The starting design is an antibody Fv set against a polyhydroxyalkanoic acid system protein from Ferrimonas, with its heavy chain over a hydrophobic patch and its light chain along neighboring basic strands. All structures and binding outcomes here come from computational prediction, and none has been measured experimentally.

Target sequence: MTSIHIQRNHQMGHQGIRDLSERVASELAHRYQIRWRWQGNELRFKRAGASGLLLPETELITVQMKLGLVLMPMAKVIEIEIESQLDALLARQQV

Starting design: VH: EVKLEESGGGLVQPGGSLKLSCAASGFTGGIIYLSWVRQTPDKRLELVAATYLDYDFIYYPDSVKGRFTISRDRAKNTLYLQMSSLKSEDTAMYYCTRTVGSFNEMGTYWGQGTLVTVSA VL: DIVMTQSQKFMSTSVGDRVTVTCKASQNIGFEAAWYQQKPGQSPKGLIYSADDRESGVPDRFIGSGSGTDFTLTISNVQSGDLAEYFCQQQLSPPLTFGAGTKLELK

Backbone model:
Amino acid sequence: MTSIHIQRNHQMGHQGIRDLSERVASELAHRYQIRWRWQGNELRFKRAGASGLLLPETELITVQMKLGLVLMPMAKVIEIEIESQLDALLARQQV
Amino acid sequence: EVKLEESGGGLVQPGGSLKLSCAASGFTGGIIYLSWVRQTPDKRLELVAATYLDYDFIYYPDSVKGRFTISRDRAKNTLYLQMSSLKSEDTAMYYCTRTVGSFNEMGTYWGQGTLVTVSA
Amino acid sequence: DIVMTQSQKFMSTSVGDRVTVTCKASQNIGFEAAWYQQKPGQSPKGLIYSADDRESGVPDRFIGSGSGTDFTLTISNVQSGDLAEYFCQQQLSPPLTFGAGTKLELK
């Protein structure tokens, strides 16, 4: 089955990357009808055909996703899109 | 209105063959996952073949691998199941299904089923 | 293969009651669970996808819940037309396996 695992380094500190995580989740919720919530240190999210989490850490952010029945054939496209969005947001915050 | 209609079932002897058809109408847009699911006399459900309308993916469980072949005719909007080397345990009601997904919703649709009886 | 276990084969209820059908996955499937209703003599009908999202046209008294390995279908204000067999299915990884079913009957 298809899983997506993305990691990126950052220099925003733990609170900075948690704030970024909420901004990412809010933008994705608006654009892609994703529901999300915090569960401890994990920002967990869900939509039709996909679920996962963002794990913000002091110098690292991790995105993990599982793709189900409908979105499995789109896995590569989805991975590239998430990487692009994450990289763009990280670049804006670190400048 | 979406509609799936299976046909091609019947009585066949062990070792025989049948080809099932599933005609679809009323479906628009989205990613379409196509499958054949059988329901045995004890009411258990088992997926026996699956594919996508527009993507190159085919799945068979070990119970039918090498004996069943799924195919589709996109122009006729029809899904097929070629069954060969049939066994008594293949006796079941065979349903075709379509799972349609988009960014906003998913839905799985089932036909009325076609009965396959494998008996000596 | 991911095994979907519905531990109760039969459940008794009355019209107007609230009933909960359970389903356990043999491994974490996230939210990739679906529920189907099958009335006697009919083909299955989709009810729930993604654990808690209702398919179009499904009454709001059908409530899906759960994630990971533990999933439930709750039917509030049971109607006589809800007396059927209910199946769960995992939609994460082929083969997309089904539970053995739970038949809802009148007391």

Residues are numbered sequentially along each chain, not by an antibody scheme. The heavy loops cover the target's short helix, Leu69 to Met72, and the adjoining Pro73 and Met74, while CDR-H3 also reaches target Arg47 and Ala48. Light Asp52 and Asp53 form salt bridges with target Arg35 and Lys46. Each variant is made from and compared with the template, the best design so far, which is initially this one.

The first variant changes light serine 50 to arginine and light leucine 92 to isoleucine, and is computed to be unfavorable. In the template, Ser50 makes a backbone hydrogen bond to target Lys46, and Leu92 rests against target Lys66. The variant cannot be placed reliably, so its contacts are unknown, but arginine may be repelled by this basic surface.

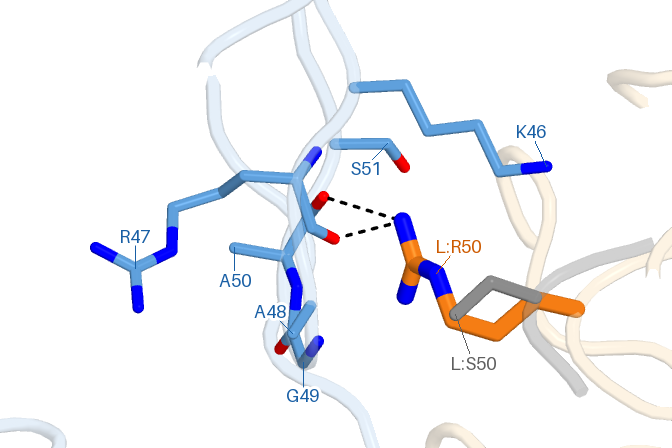
Light serine 50 to arginine near target Lys46 and Arg47, with the old side chain gray, the new one orange and target residues blue. Only one of the repeated predictions is pictured each time, with dashes for its possible hydrogen bonds; the description keeps to bonds found in a majority of the models.

With heavy asparagine 104 to glutamine and light glutamate 32 to tyrosine, the modelled interface deteriorates. Tyr32 keeps glutamate's contacts with target Gly49 and Gly68, reaches Ala50, and hydrogen bonds to the backbone of Ser51 and Lys66. However, Gln104 only grazes target Gln33, and contacts with target Leu69 and Tyr32 are lost elsewhere. The local gains apparently fail to offset these losses.

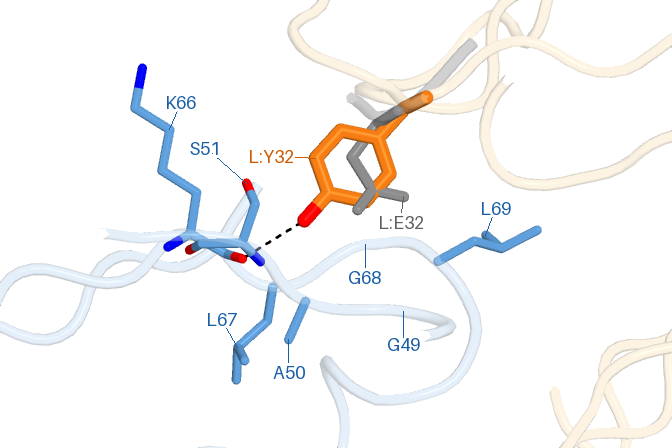
Light glutamate 32 to tyrosine among target Gly49, Ser51, Lys66 and Gly68.

Combining heavy glycine 101 to isoleucine, light tyrosine 49 to aspartate and light aspartate 53 to glutamate is predicted to impair binding greatly. The original residues respectively skim target Val70, cover Ala48 from the framework, and pair with Arg35 and Lys46. No dependable arrangement emerges. Glutamate preserves the charge, though its extra length might misalign the salt bridges.

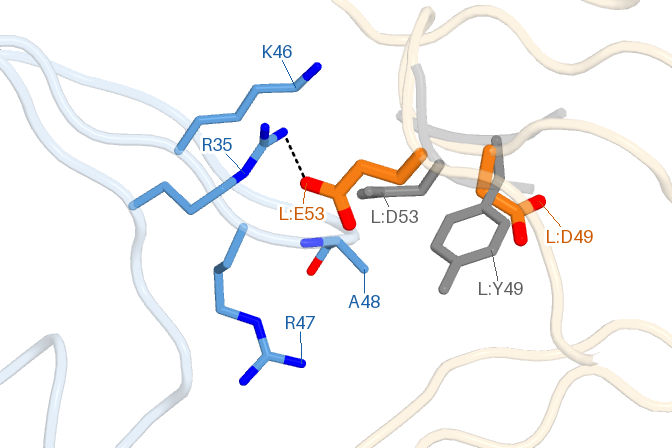
Light aspartate 53 to glutamate and tyrosine 49 to aspartate beside target Arg35, Lys46 and Ala48.

Heavy tyrosine 52 to serine, paired with light glutamine 91 to tyrosine, is computed to be highly unfavorable. Both template residues hydrogen bond to the target Leu69 backbone, and Tyr52 also lies against Met72 and Pro73. The new binding mode is uncertain, but serine is probably too short to fill the ring's role.

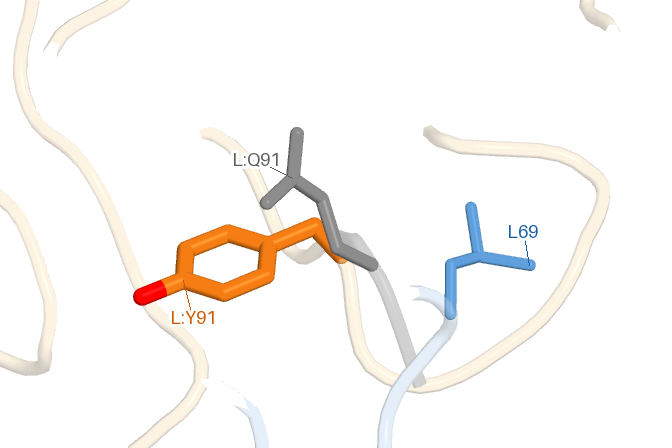
Light glutamine 91 to tyrosine next to target Leu69.

The modelled interface deteriorates sharply with heavy tyrosine 33 to asparagine, heavy tyrosine 55 to tryptophan and light serine 50 to tyrosine. The template's two tyrosines cover target Leu69 and Pro73, while Ser50 sits at Lys46. The complex is poorly defined, leaving both lost packing and added bulk as possible causes.

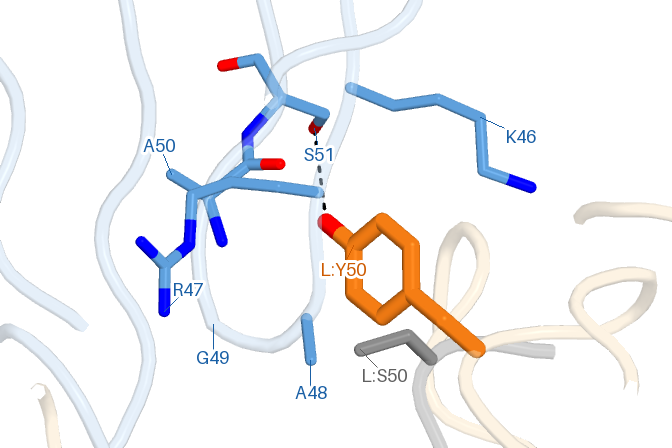
Light serine 50 to tyrosine beside target Lys46 to Ser51.

Heavy tyrosine 33 to asparagine recurs with heavy tyrosine 55 to lysine, and is again computed to be very unfavorable, with no trustworthy placement. Polar side chains should be poor partners for target Leu69 and Pro73. The shared Asn33 is a suspect, although it is never tested alone.

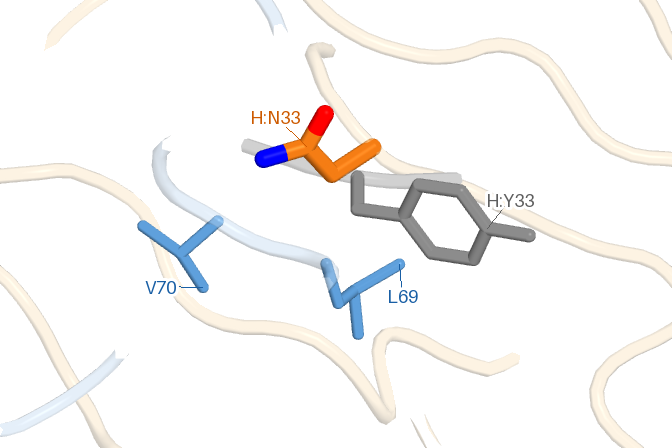
Heavy tyrosine 33 to asparagine near target Leu69 and Val70, with the variant overlaid on the template's pose.

Changing light glutamate 32 to arginine and light glutamine 91 to leucine is predicted to impair binding severely. Glu32 had lain over target Gly49 and Gly68, and Gln91 against Leu69. The variant's position is unresolved, but reversing a charge near the target's lysines plausibly introduces repulsion.

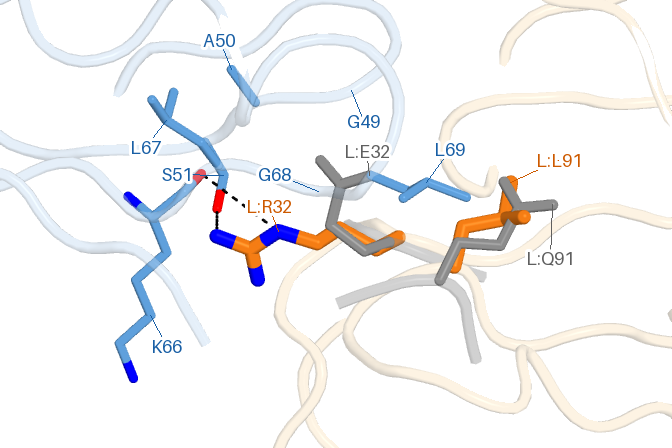
Light glutamate 32 to arginine and glutamine 91 to leucine near target Gly49, Gly68 and Leu69.

A variant with heavy tyrosine 52 to leucine, heavy phenylalanine 103 to asparagine and light serine 93 to aspartate is computed to be strongly unfavorable. Its docking is unreliable. The edits remove the hydroxyl available to target Leu69, take a ring away from Tyr32 and Arg47, and put a charge where serine met Met1. Any of these could contribute.

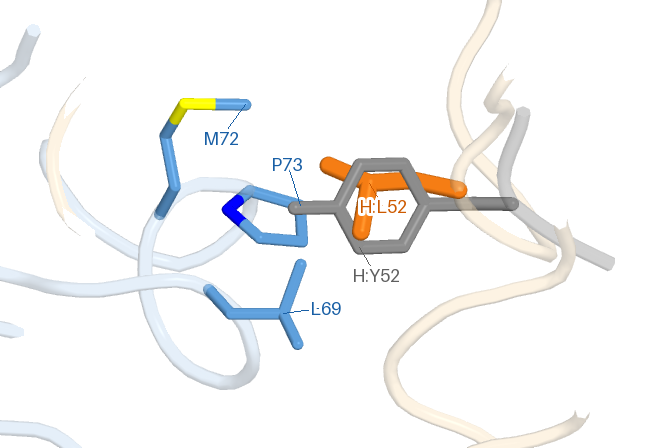
Heavy tyrosine 52 to leucine by target Leu69, Met72 and Pro73, with the variant superposed on the template's pose.

Heavy tyrosine 52 to phenylalanine with light serine 50 to leucine makes the modelled interface deteriorate greatly, again without a settled orientation. Phenylalanine retains the ring but cannot hydrogen bond to the target Leu69 backbone. This hints that the hydroxyl matters, although leucine crowding target Lys46 could equally be responsible.

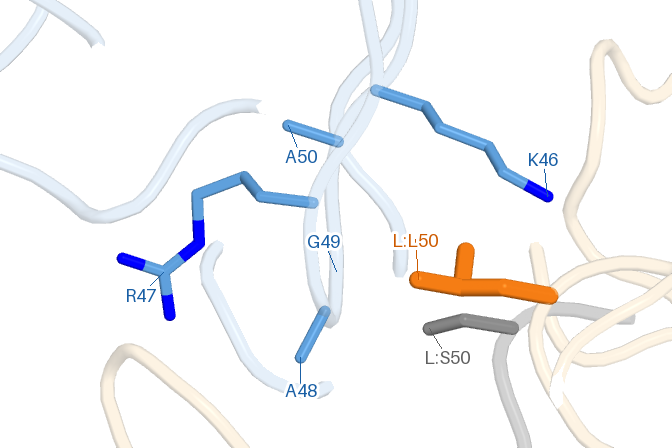
Light serine 50 to leucine alongside target Lys46 to Ala50.

Heavy phenylalanine 103 to glycine and heavy methionine 106 to leucine leave predicted binding essentially unchanged. Gly103 gives up the ring's packing against target Tyr32 and Arg47 but keeps the backbone hydrogen bond to Arg47. Leu106 retains target Val70 and loses Ala48, while heavy Asn104 gains hydrogen bonds to the backbone of target Gln33 and Ala48. The ring thus seems dispensable in this combination, but the template stays as it is.

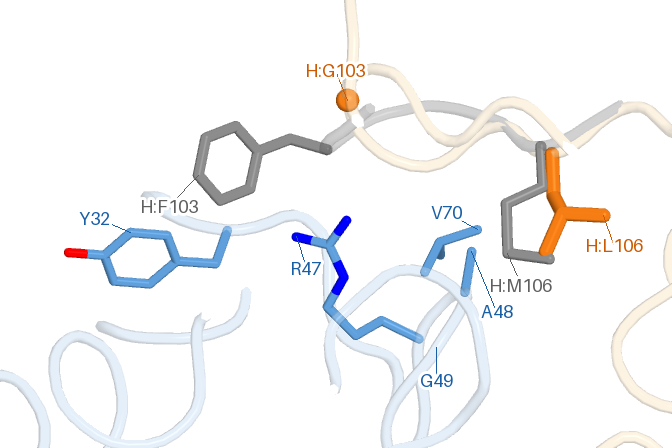
Heavy phenylalanine 103 to glycine and methionine 106 to leucine near target Tyr32, Arg47, Ala48 and Val70.

Heavy phenylalanine 57 to isoleucine together with heavy glycine 101 to leucine is predicted to improve binding greatly. Ile57 keeps target Met72 and adds Pro73. Where glycine hardly reached target Val70, Leu101 meets Ala48, Val70 and Leu71. Heavy Tyr52 also gains Val70, heavy Thr99 switches to it from Leu69, and heavy Phe103 trades packing against target Tyr32 and Arg47 for Gln33. Fuller burial of the hydrophobic helix is a likely explanation, though the credit is shared, and isoleucine at 101 appeared earlier in an unfavorable combination. Both edits enter the template.

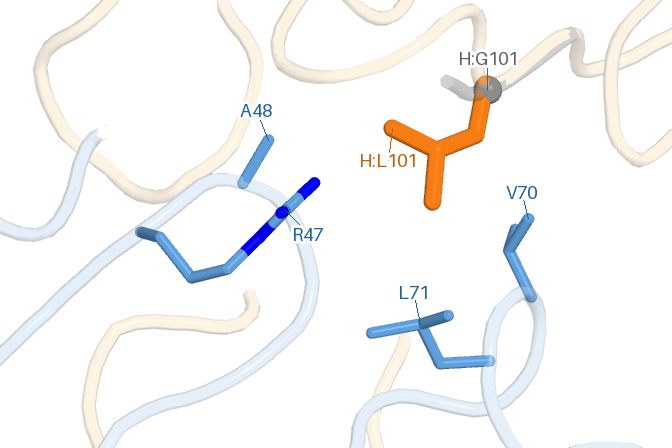
Heavy glycine 101 to leucine among target Ala48, Val70 and Leu71.

With light phenylalanine 31 to tryptophan and light glutamate 32 to asparagine, the modelled interface deteriorates markedly. Trp31 contacts target Lys46 and Ser51 just as phenylalanine does. Asn32 merely brushes target Gly68, losing the Gly49 contact and the hydrogen bond that Glu32 makes to the Ala50 backbone in this template. The shorter, neutral side chain may leave this surface poorly engaged.

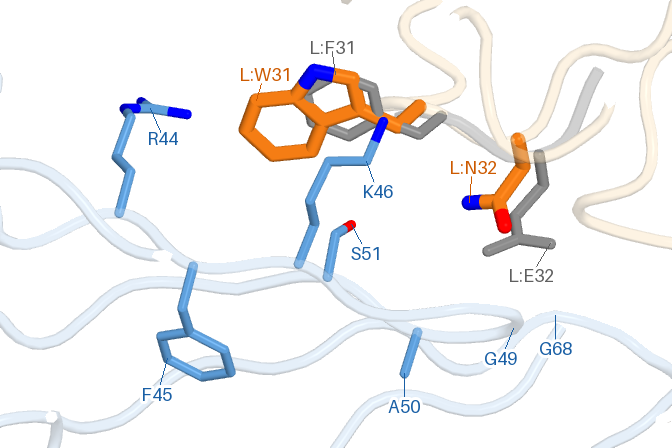
Light phenylalanine 31 to tryptophan and glutamate 32 to asparagine by target Lys46, Gly49, Ser51 and Gly68.

Heavy tyrosine 52 to leucine, heavy leucine 101 to tyrosine and light asparagine 28 to serine are together computed to be highly unfavorable. No credible placement results. Asn28 was only marginally in contact with target Lys66, so suspicion falls more on the two heavy edits, which alter residues fitted around target Val70.

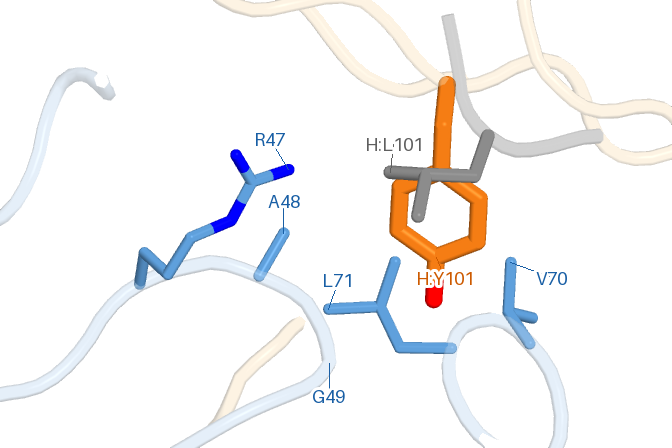
Heavy leucine 101 to tyrosine near target Ala48, Val70 and Leu71.

Light glutamine 27 to valine with light phenylalanine 31 to glutamate is predicted to impair binding substantially. Val27 loses a faint contact with target Met1. Glu31 stays against target Lys46 and forms a salt bridge with it, but leaves Ser51. Since two aspartates already pair with this lysine, a third acid may be worth less than the ring it replaces.

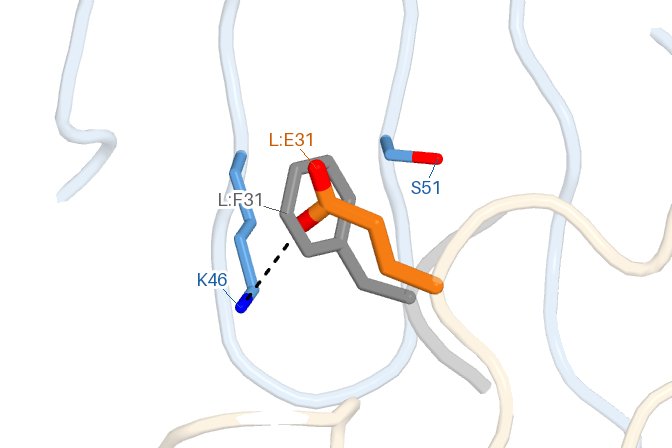
Light phenylalanine 31 to glutamate beside target Lys46 and Ser51.

The pair light phenylalanine 31 to tyrosine and light tyrosine 49 to lysine is computed to be very unfavorable. Tyr31 preserves the contacts with target Lys46 and Ser51, whereas Lys49 loses what is by now a slight touch on Ala48. Elsewhere, heavy Tyr52 and Ile57 release target Met72, and light Glu32 releases Gly68. A positive charge near the basic strands might shift the whole Fv.

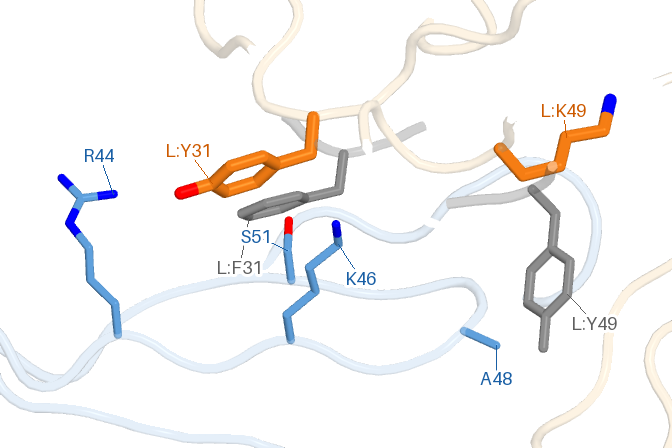
Light phenylalanine 31 to tyrosine and tyrosine 49 to lysine near target Lys46, Ala48 and Ser51.

With heavy tyrosine 55 to phenylalanine, heavy threonine 99 to isoleucine and light glutamine 91 to arginine, the modelled interface improves. Phe55 still covers target Pro73, Ile99 still meets Val70, and Arg91 keeps the main-chain hydrogen bond with Leu69. These unchanged contacts do not explain the gain, although shedding two hydroxyls beside nonpolar residues could ease burial. All three edits are carried into the template.

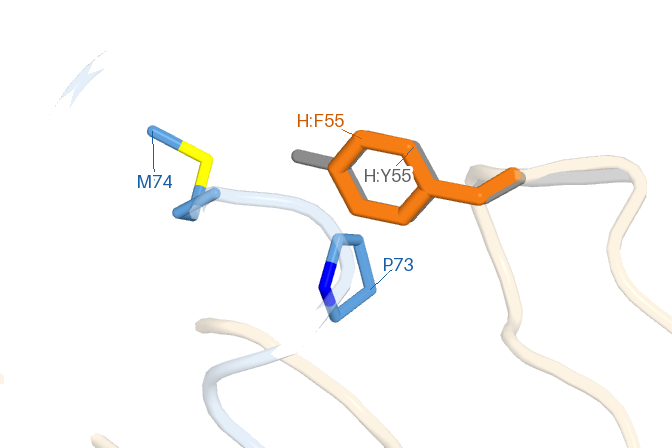
Heavy tyrosine 55 to phenylalanine beside target Pro73 and Met74.

Heavy tyrosine 33 to arginine, light serine 50 to tyrosine and light leucine 92 to serine are predicted to impair binding severely. The replaced residues engage target Leu69, Lys46 and, in this template, Met1. Although the variant's geometry is indeterminate, arginine should suit a leucine surface poorly, and tyrosine may be too large at 50.

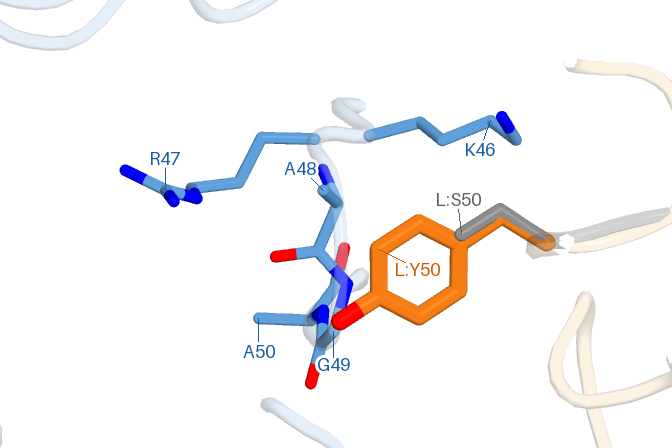
Light serine 50 to tyrosine near target Lys46 to Ala50, with the variant laid over the template's pose.

The modelled interface deteriorates greatly with light phenylalanine 31 to asparagine, light tyrosine 49 to aspartate and light leucine 92 to asparagine. Asn92 maintains contact with target Met1, but Asn31 scarcely reaches Lys46 and Ser51, and Asp49 has no lasting partner. Light Asp52 also loses its salt bridge with target Arg35. Removing both rings may loosen the support around the acidic loop.

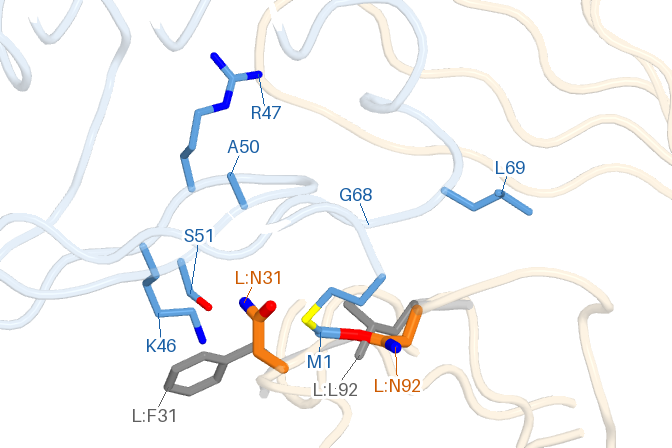
Light leucine 92 to asparagine and phenylalanine 31 to asparagine near target Met1, Lys46 and Ser51.

The best design overall carries heavy Phe55, Ile57, Ile99 and Leu101 with light Arg91. Its interface is modelled with confidence, and its predicted binding is far better than that of the starting design.

Final design: VH: EVKLEESGGGLVQPGGSLKLSCAASGFTGGIIYLSWVRQTPDKRLELVAATYLDFDIIYYPDSVKGRFTISRDRAKNTLYLQMSSLKSEDTAMYYCTRIVLSFNEMGTYWGQGTLVTVSA VL: DIVMTQSQKFMSTSVGDRVTVTCKASQNIGFEAAWYQQKPGQSPKGLIYSADDRESGVPDRFIGSGSGTDFTLTISNVQSGDLAEYFCQQRLSPPLTFGAGTKLELK

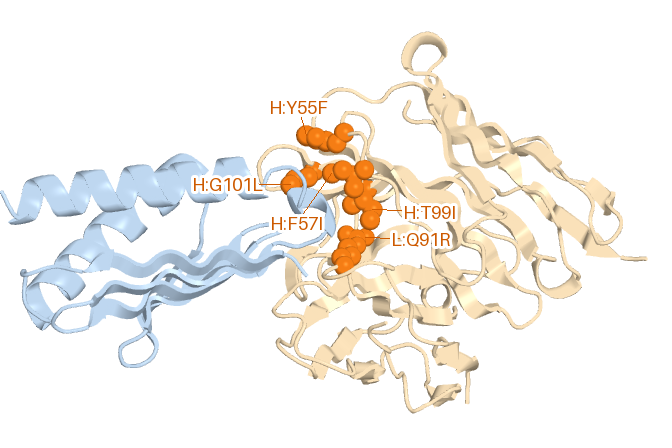
The whole final complex, with the target pale blue, the binder pale orange and side chains that differ from the start as orange spheres.

Against this target, the predictions favor nonpolar coverage of Leu69 to Pro73, with aliphatic side chains at heavy 57, 99 and 101 and phenylalanine at heavy 55. They favor keeping tyrosine at heavy 33 and 52, the latter supplying a hydrogen bond to the Leu69 backbone. Light 91 and heavy 103 bond through their main chains and admit some side-chain variation. Along the basic strands, the preferred arrangement has aspartates at light 52 and 53 facing Arg35 and Lys46, supported by light Phe31, Glu32, Tyr49 and a small Ser50. Bulk at light 50, positive charge at light 32, 49 or 50, and polar replacements for the rings at heavy 33 and light 31 appear best avoided. Because every variant combines edits, these preferences for individual positions remain inferences.